Engineer: The target is an SsgA family sporulation/cell division regulator from Streptomyces: MPITLEQATGARLLTADEQELAVPATLRYTSADPQSVHFVFPPWISLDGEEVTWRFARVLLEQGMQTPAVLGNVHVRPYGPSRTVVELRAEEGVAAVTFATSVLRRFLVSSLRVGD

The starting binder is a nanobody: QVQLQESGGGLVQAGGSLRLSCAASGSISSILSVGWYRQAPGKEREFVATIIFGVIKNYADSVKGRFTISRDNAKNTVYLQMNSLKPEDTAVYYCAVGTFDPDEPPNPRRYWGQGTQVTVSS

A model of the two together, with the target as the first chain:
């Protein structure tokens, strides 16, 4: 039976004018998909009423919290002393969202107990 | 208060193109998402395209490859480029925006335009 871990957190969207916008997020991990993490943004942000999910490799997040790491369209890197930025790249631009590194670390540690 | 004005609608022959614009005025501090919906006579309003966080684009299956949504953040303007138009694209097209006031608890607001008519003749 698969086990799902969810951790609510505040995230910060980086805008083009070097401003930040607070955005709620849920960090999700499931033993049914043990090599990936899901960063979920609530449906009220989307006009189509669907959650916005960024699914990417767990090891990319682990590596990117230490030193810049890239896989496909996803780039993860330290962002100052206490935050980590996750970027989703598209032809028209970059969506960059930062998270407290301590929250990401606790999430990843907890996911080890679920996924082994 | 956010007010939306759509423009660019009209009559076009099948296979043609139109570009819709949505201009926001009186805006509240930030726009999280912008979308286009359409409603044909006797049908429910249906999703067409959305852009979230200024970058993440989603399209209805019926318009993928033919329609392109884009945004000019400096002008608070969103565009829908419609190519290879078909008679079944005939509808009133509505712009919608989701906004967020950073000075209040998270309570996003959704605002709708009044619509612009697109008619595709065979």
């Amino acid at each position: 039976m698969p086990i799902t871990l969810e951790q609510a957190t505040g995230a910060r969207l980086l805008t083009a004018d070097e401003q930040e916008l607070a955005v709620p997020a849920t960090l999700r991990y499931t033993s049914a998909d043990p090599q990936s993490v899901h960063f979920v943004f609530p449906p009220w942000i989307s006009l189509d009423g669907e959650e916005v999910t960024w699914r990417f490799a767990r090891v990319l997040l682990e590596q990117g919290m230490q030193t810049p790491a890239v896989l496909g369209n996803v780039h993860v890197r330290p962002y100052g002393p206490s935050r980590t930025v996750v970027e989703l790249r598209a032809e028209e631009g970059v969506a960059a969202v930062t998270f407290a590194t301590s929250v990401l670390r606790r999430f990843l540690v907890s996911s080890l107990r679920v996924g082994d | 208060q956010v007010q939306l004005q759509e423009s660019g609608g009209g009559l076009v022959q099948a296979g043609g193109s139109l570009r819709l614009s949505c201009a926001a005025s009186g805006s509240i501090s930030s726009i999280l998402s912008v979308g286009w919906y359409r409603q044909a006579p006797g049908k429910e309003r249906e999703f067409v395209a959305t852009i979230i966080f200024g970058v993440i684009k989603n399209y209805a299956d019926s318009v993928k490859g033919r329609f392109t949504i884009s945004r000019d953040n400096a002008k608070n303007t969103v565009y829908l480029q419609m190519n290879s138009l078909k008679p079944e694209d005939t509808a009133v097209y509505y712009c919608a925006v989701g906004t967020f006031d950073p000075d209040e608890p998270p309570n996003p607001r959704r605002y709708w335009g009044q619509g612009t008519q697109v008619t595709v003749s065979s």

What is the site like?

Analyst: Target strands supply hydrophobic L13, L21, F41 and W54. Helical W44 and I45 lead into a loop bearing L47 and acidic D48, while another loop carries E92. Numbering is sequential along each chain, not an antibody scheme. All structures and binding effects here are predictions, not experimental findings.

Engineer: If the binder changes from N to K at position 58, does binding suffer?

Analyst: No, predicted binding improves greatly. The starting nanobody has no reliable placement, but now K58, in CDR2, forms a salt bridge with target D48 and hydrogen-bonds to target E51's backbone. Its positive charge probably anchors that acidic loop. This becomes the working design.

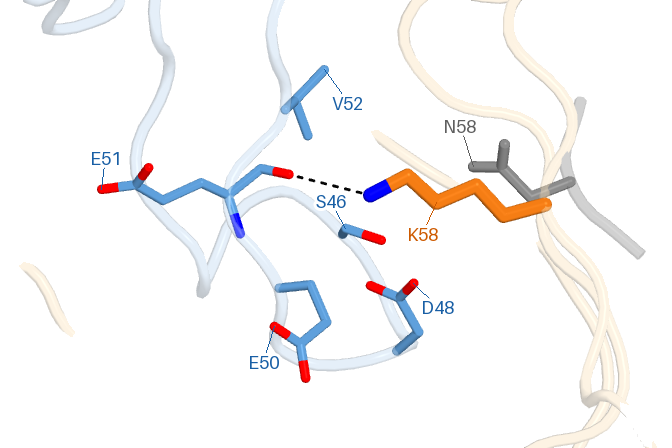
N to K at position 58 near target D48 and E51, with the old side chain gray, the new orange and target residues blue. In every panel, a dashed line is a polar contact in that particular model; the description keeps to bonds found in a majority of the models.

Engineer: Might S to I at position 30, G to F at 35 and F to S at 100 bind more poorly?

Analyst: Yes, far poorer binding is expected, with no dependable pose. Binder G35 grazes target L47, so phenylalanine may crowd it, while serine removes the ring resting on target W44. Position 30 had no steady contact. No single mutation can be blamed, and none is kept.

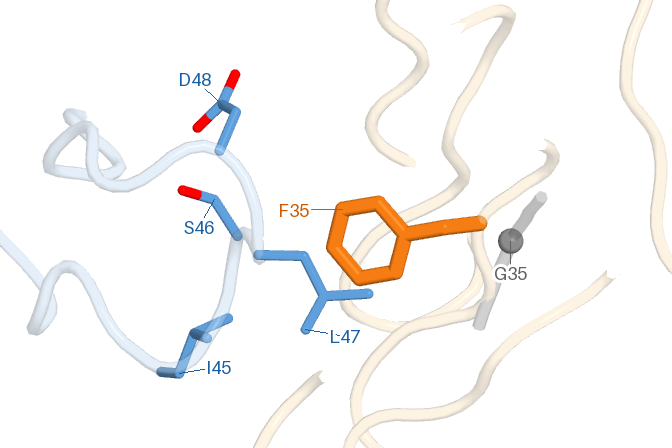
G to F at position 35, near target S46 and L47.

Engineer: Does binding survive I to M at position 52, F to G at 53 and K to R at 57 intact?

Analyst: No, it weakens sharply in the model, leaving no credible placement. In the working design, which stands, I52 meets target S46 and V52, K57 pairs with target E92, and F53 nestles against target L13, F41, I45 and W54. Losing that ring is one plausible cause.

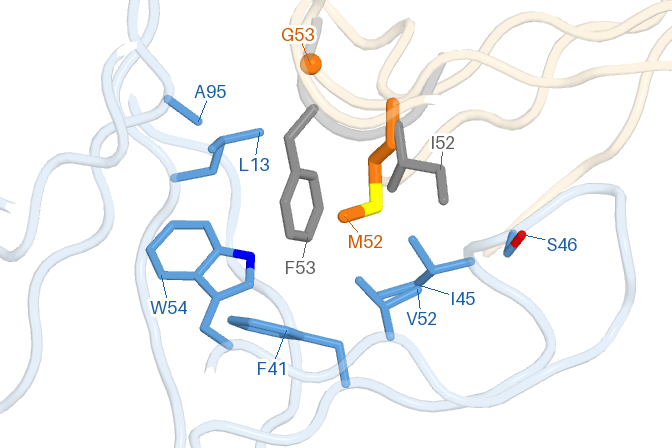
F to G at position 53 and I to M at 52, overlaid on the earlier pose beside target L13, F41, V52 and W54.

Engineer: Is complex formation favoured or disfavoured by A to W at position 96?

Analyst: Strongly disfavoured, by prediction, so alanine stays. Tryptophan presses on target L47, which alanine only brushes, and binder R110 gains target W44. But binder L32 loses target I45, and binder K58 its backbone hydrogen bond, suggesting the bulk displaces the interface.

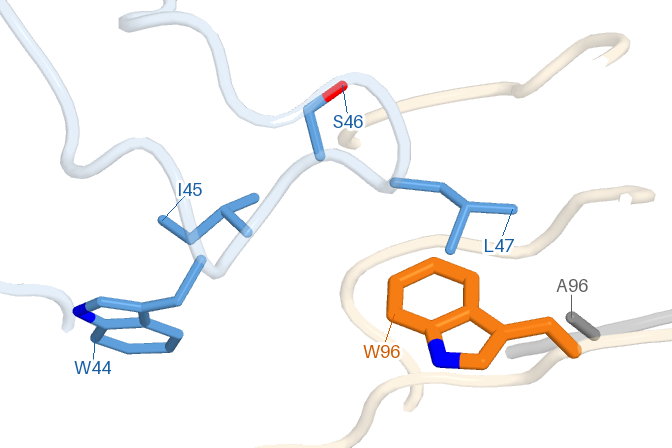
A to W at position 96, near target W44 and L47.

Engineer: With S to N at position 30 and F to Y at 100, would binding suffer?

Analyst: No, it should improve, and both carry forward. Binder N30 reaches target L21, where serine had no steady partner. Y100, in CDR3, keeps target W44 and adds L21 and V23, perhaps tying helix and strand contacts together.

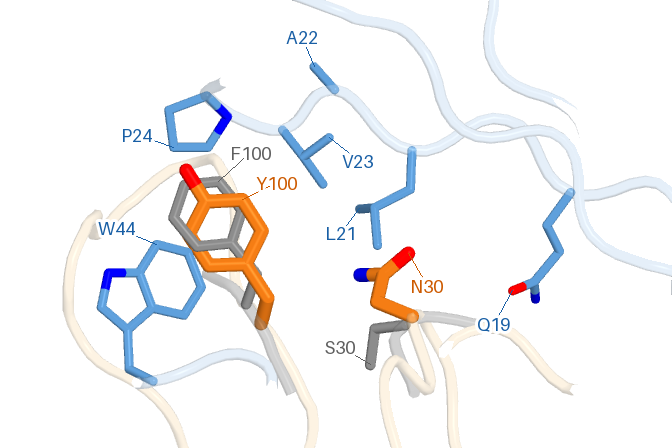
F to Y at position 100 and S to N at 30, near target L21, V23 and W44.

Engineer: Might I to T at position 56, G to L at 98 and N to T at 107 bind more poorly?

Analyst: No, better binding is expected, and all three join the working design. Binder T56 trades packing against target W54 and L88 for a hydrogen bond to W54. Binder L98 covers target S46 and L47, where glycine hardly reached L47. Position 107 still lacks a steady contact. Either new interaction could explain the gain.

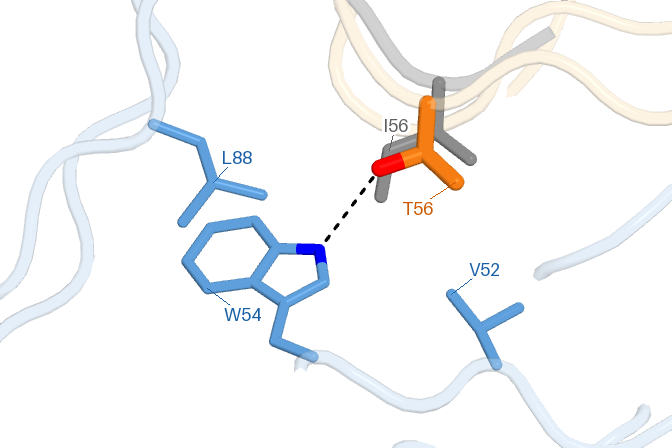
I to T at position 56, near target W54 and L88.

Engineer: Does binding survive F to I at position 53, V to L at 55 and T to Y at 56?

Analyst: No, predicted binding falls steeply, so they are dropped. Binder I53 keeps target L13 and gains A95 but loses F41, I45 and W54. Binder Y56 replaces the hydrogen bond with packing. Binder L55 touches more target residues, apparently without compensating.

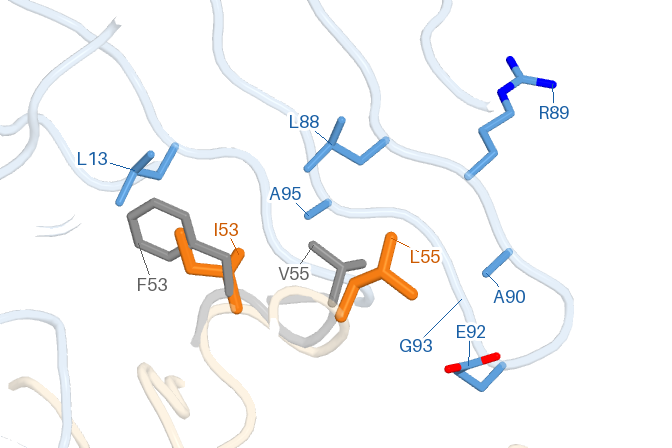
V to L at position 55 and F to I at 53, near target L13, L88 and A95.

Engineer: Is the complex favoured or disfavoured by L to Y at position 32, F to Y at 53 and G to N at 54?

Analyst: Neither; computed binding is similar, and the working design stands. Binder Y32 adds target L21, and binder N54 bonds to target V94's backbone. Binder Y53 loses target F41 and I45 but hydrogen-bonds to the target backbone at L14 and A96. Gains and losses may cancel.

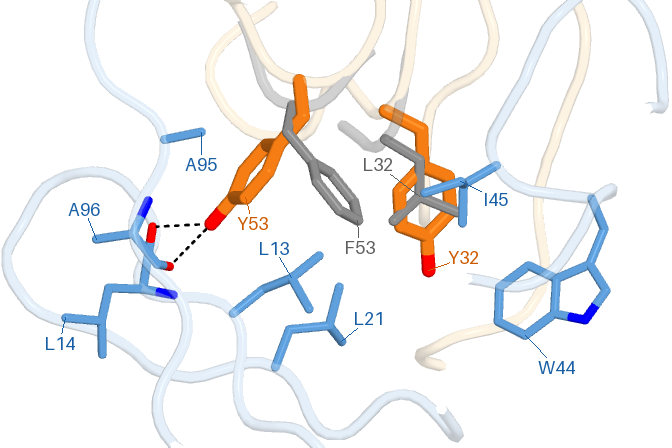
F to Y at position 53 and L to Y at 32, near target L14, L21, W44 and A96.

Engineer: Would binding suffer from F to L at position 53 alone?

Analyst: Yes, it is predicted to, so phenylalanine stays. Leucine holds target L13 and I45 but misses F41 and W54. Hydrophobicity alone seems insufficient without the ring's reach.

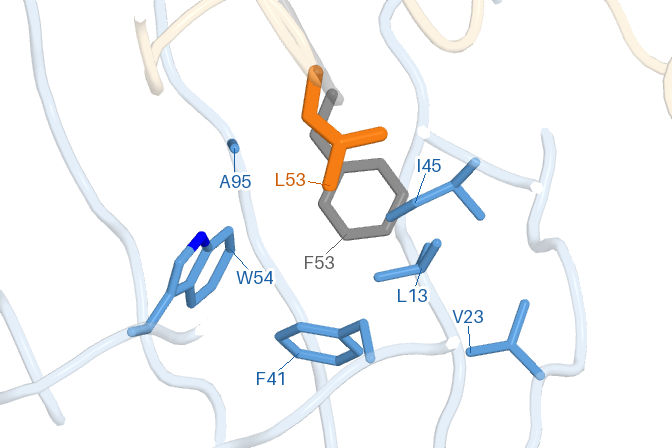
F to L at position 53, near target L13, F41, I45 and W54.

Engineer: Might S to A at position 33, V to I at 55 and K to F at 58 bind more poorly?

Analyst: Yes, much poorer binding is expected, without a trustworthy pose, and none is kept. Alanine lacks the hydroxyl that probably bonds to target I45's backbone, and phenylalanine cannot form the salt bridge. Isoleucine might also crowd valine's spot against target A90, V94 and A95.

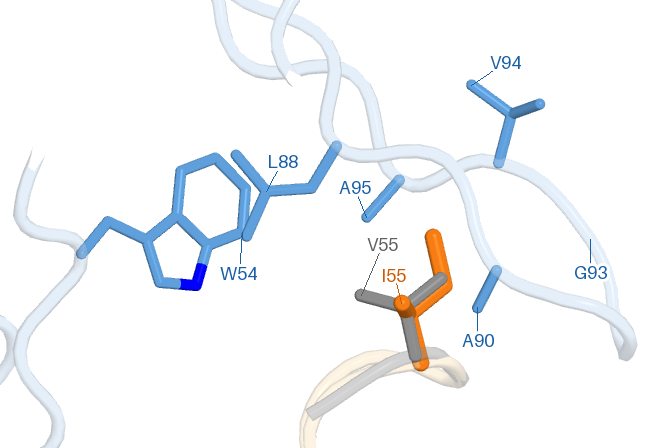
V to I at position 55, overlaid on the earlier pose beside target A90, V94 and A95.

Engineer: Does binding survive R to I at position 109 intact?

Analyst: Yes, essentially intact in the model. Neither residue makes lasting contact with the target, and arginine stays.

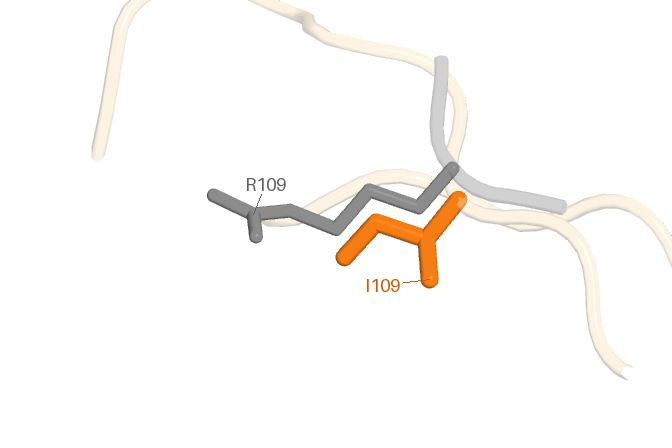
R to I at position 109, with no target residue close enough to draw.

Engineer: Does I to V at position 52 favour or disfavour the complex?

Analyst: Neither, by prediction, so isoleucine remains. Both touch target I45, S46 and V52, suggesting the shorter branched side chain suffices.

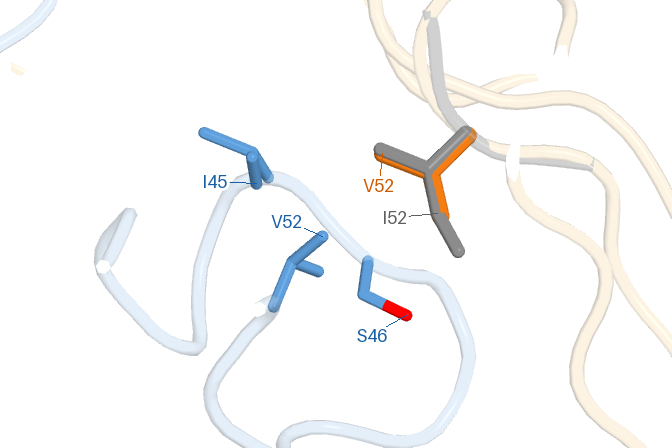
I to V at position 52, near target I45, S46 and V52.

Engineer: Would binding suffer with N to G at position 30 and F to L at 53?

Analyst: Yes, modelled binding weakens, and neither is kept. Glycine only skims target L21, and leucine again loses target F41 and W54. The round with leucine alone suggests it could account for the decline.

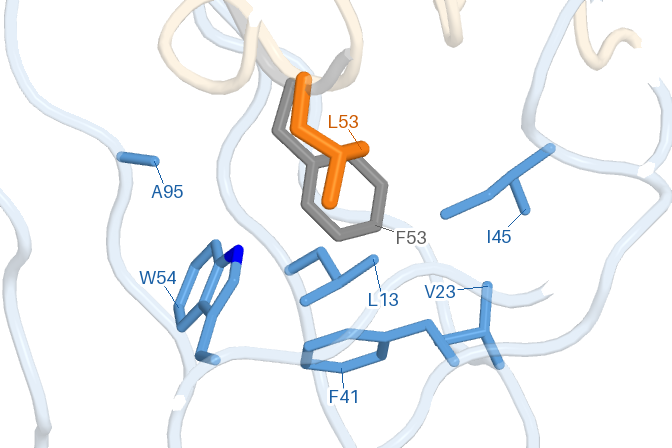
F to L at position 53, beside target F41 and W54.

Engineer: Might N to S at position 30 bind more poorly?

Analyst: No, similar binding is expected, although contact with target L21 fades. This suggests binder Y100 drove the gain when it arrived with N30. Asparagine stays.

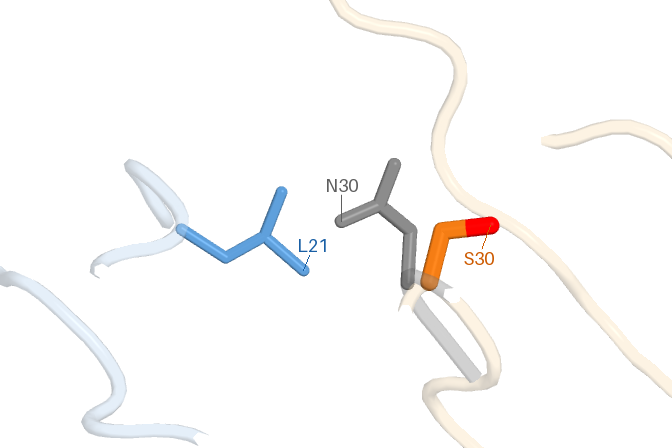
N to S at position 30, near target L21.

Engineer: Does binding survive S to D at position 33 intact?

Analyst: No, it is predicted to weaken, so serine remains. The hydrogen bond moves from target I45's backbone to L47's, while binder L32, F47 and I52 each lose a packing partner. A carboxylate may fit poorly against this largely hydrophobic stretch.

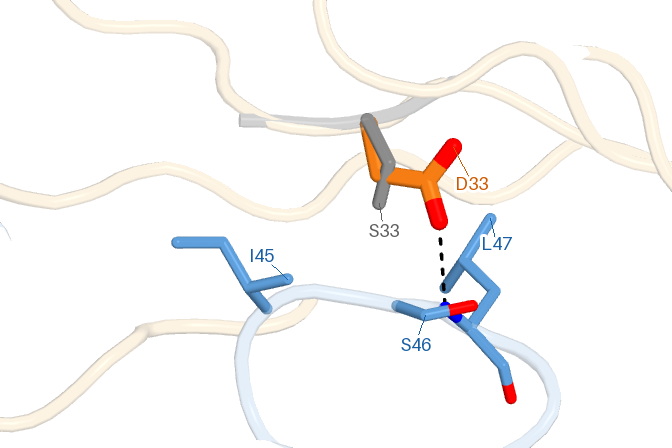
S to D at position 33, near target I45, S46 and L47.

Engineer: Is complex formation favoured or disfavoured by P to G at position 106?

Analyst: Favoured in the model, and it enters the working design. Proline had no steady contact, and glycine merely grazes target W44, which explains little. Added flexibility may let CDR3 settle: binder Y100 gains target A22, and binder S33 also bonds to target L47's backbone.

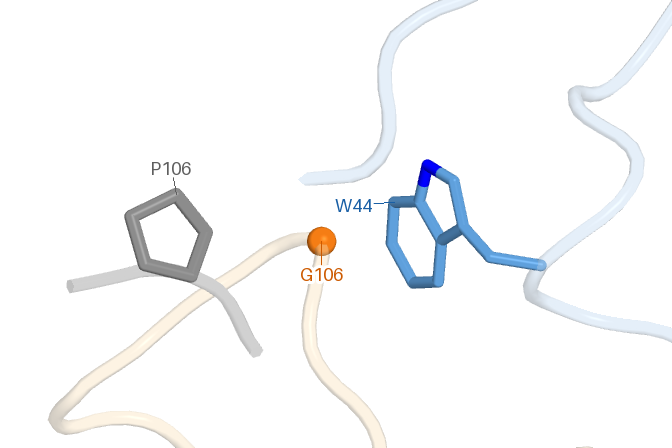
P to G at position 106, near target W44.

Engineer: Would binding suffer from I to M at position 52 and F to V at 53?

Analyst: Yes, severely, by prediction, so both are dropped. Binder M52 loses target I45, binder V53 loses target F41, and binder S33's added hydrogen bond disappears. Poorer hydrophobic fit is plausible, though either mutation could be responsible.

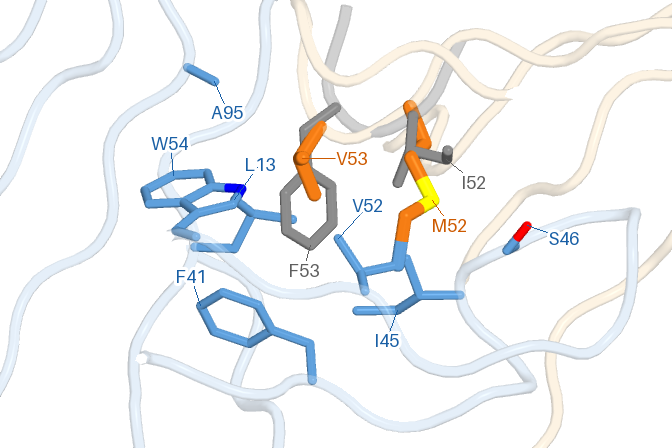
F to V at position 53 and I to M at 52, near target F41, I45 and W54.

Engineer: Which design comes out best?

Analyst: The one carrying N30, T56, K58, L98, Y100, G106 and T107, predicted to bind far better than the start: QVQLQESGGGLVQAGGSLRLSCAASGSISNILSVGWYRQAPGKEREFVATIIFGVTKKYADSVKGRFTISRDNAKNTVYLQMNSLKPEDTAVYYCAVLTYDPDEPGTPRRYWGQGTQVTVSS

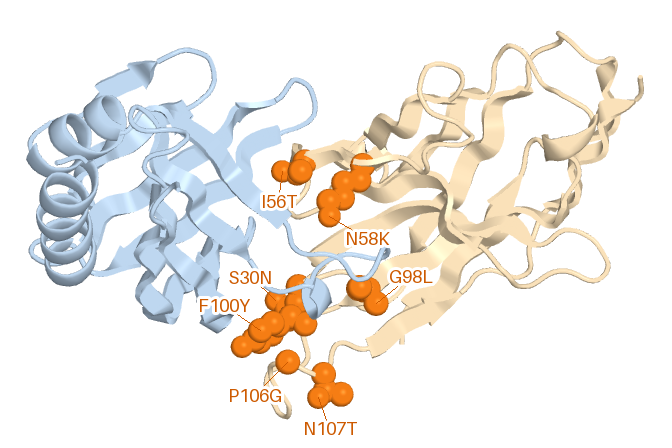
The final complex, with the target pale blue, the binder pale orange and side chains differing from the start as orange spheres.

Engineer: What does this target want from a binder?

Analyst: The predictions favour lysine at binder position 58, facing target D48, and an aromatic ring at binder 53, where phenylalanine spans target L13, F41, I45 and W54. They also favour serine at 33 for backbone hydrogen bonds, isoleucine or valine at 52, flexible glycine at 106 and probably tyrosine at 100. Binder T56 and L98 belong to a favourable set, without individual credit, while positions 30 and 109 tolerate some change. The predictions argue against smaller, nonaromatic residues at 53, aspartate at 33 and tryptophan's bulk at 96, where a new contact comes at the cost of established ones.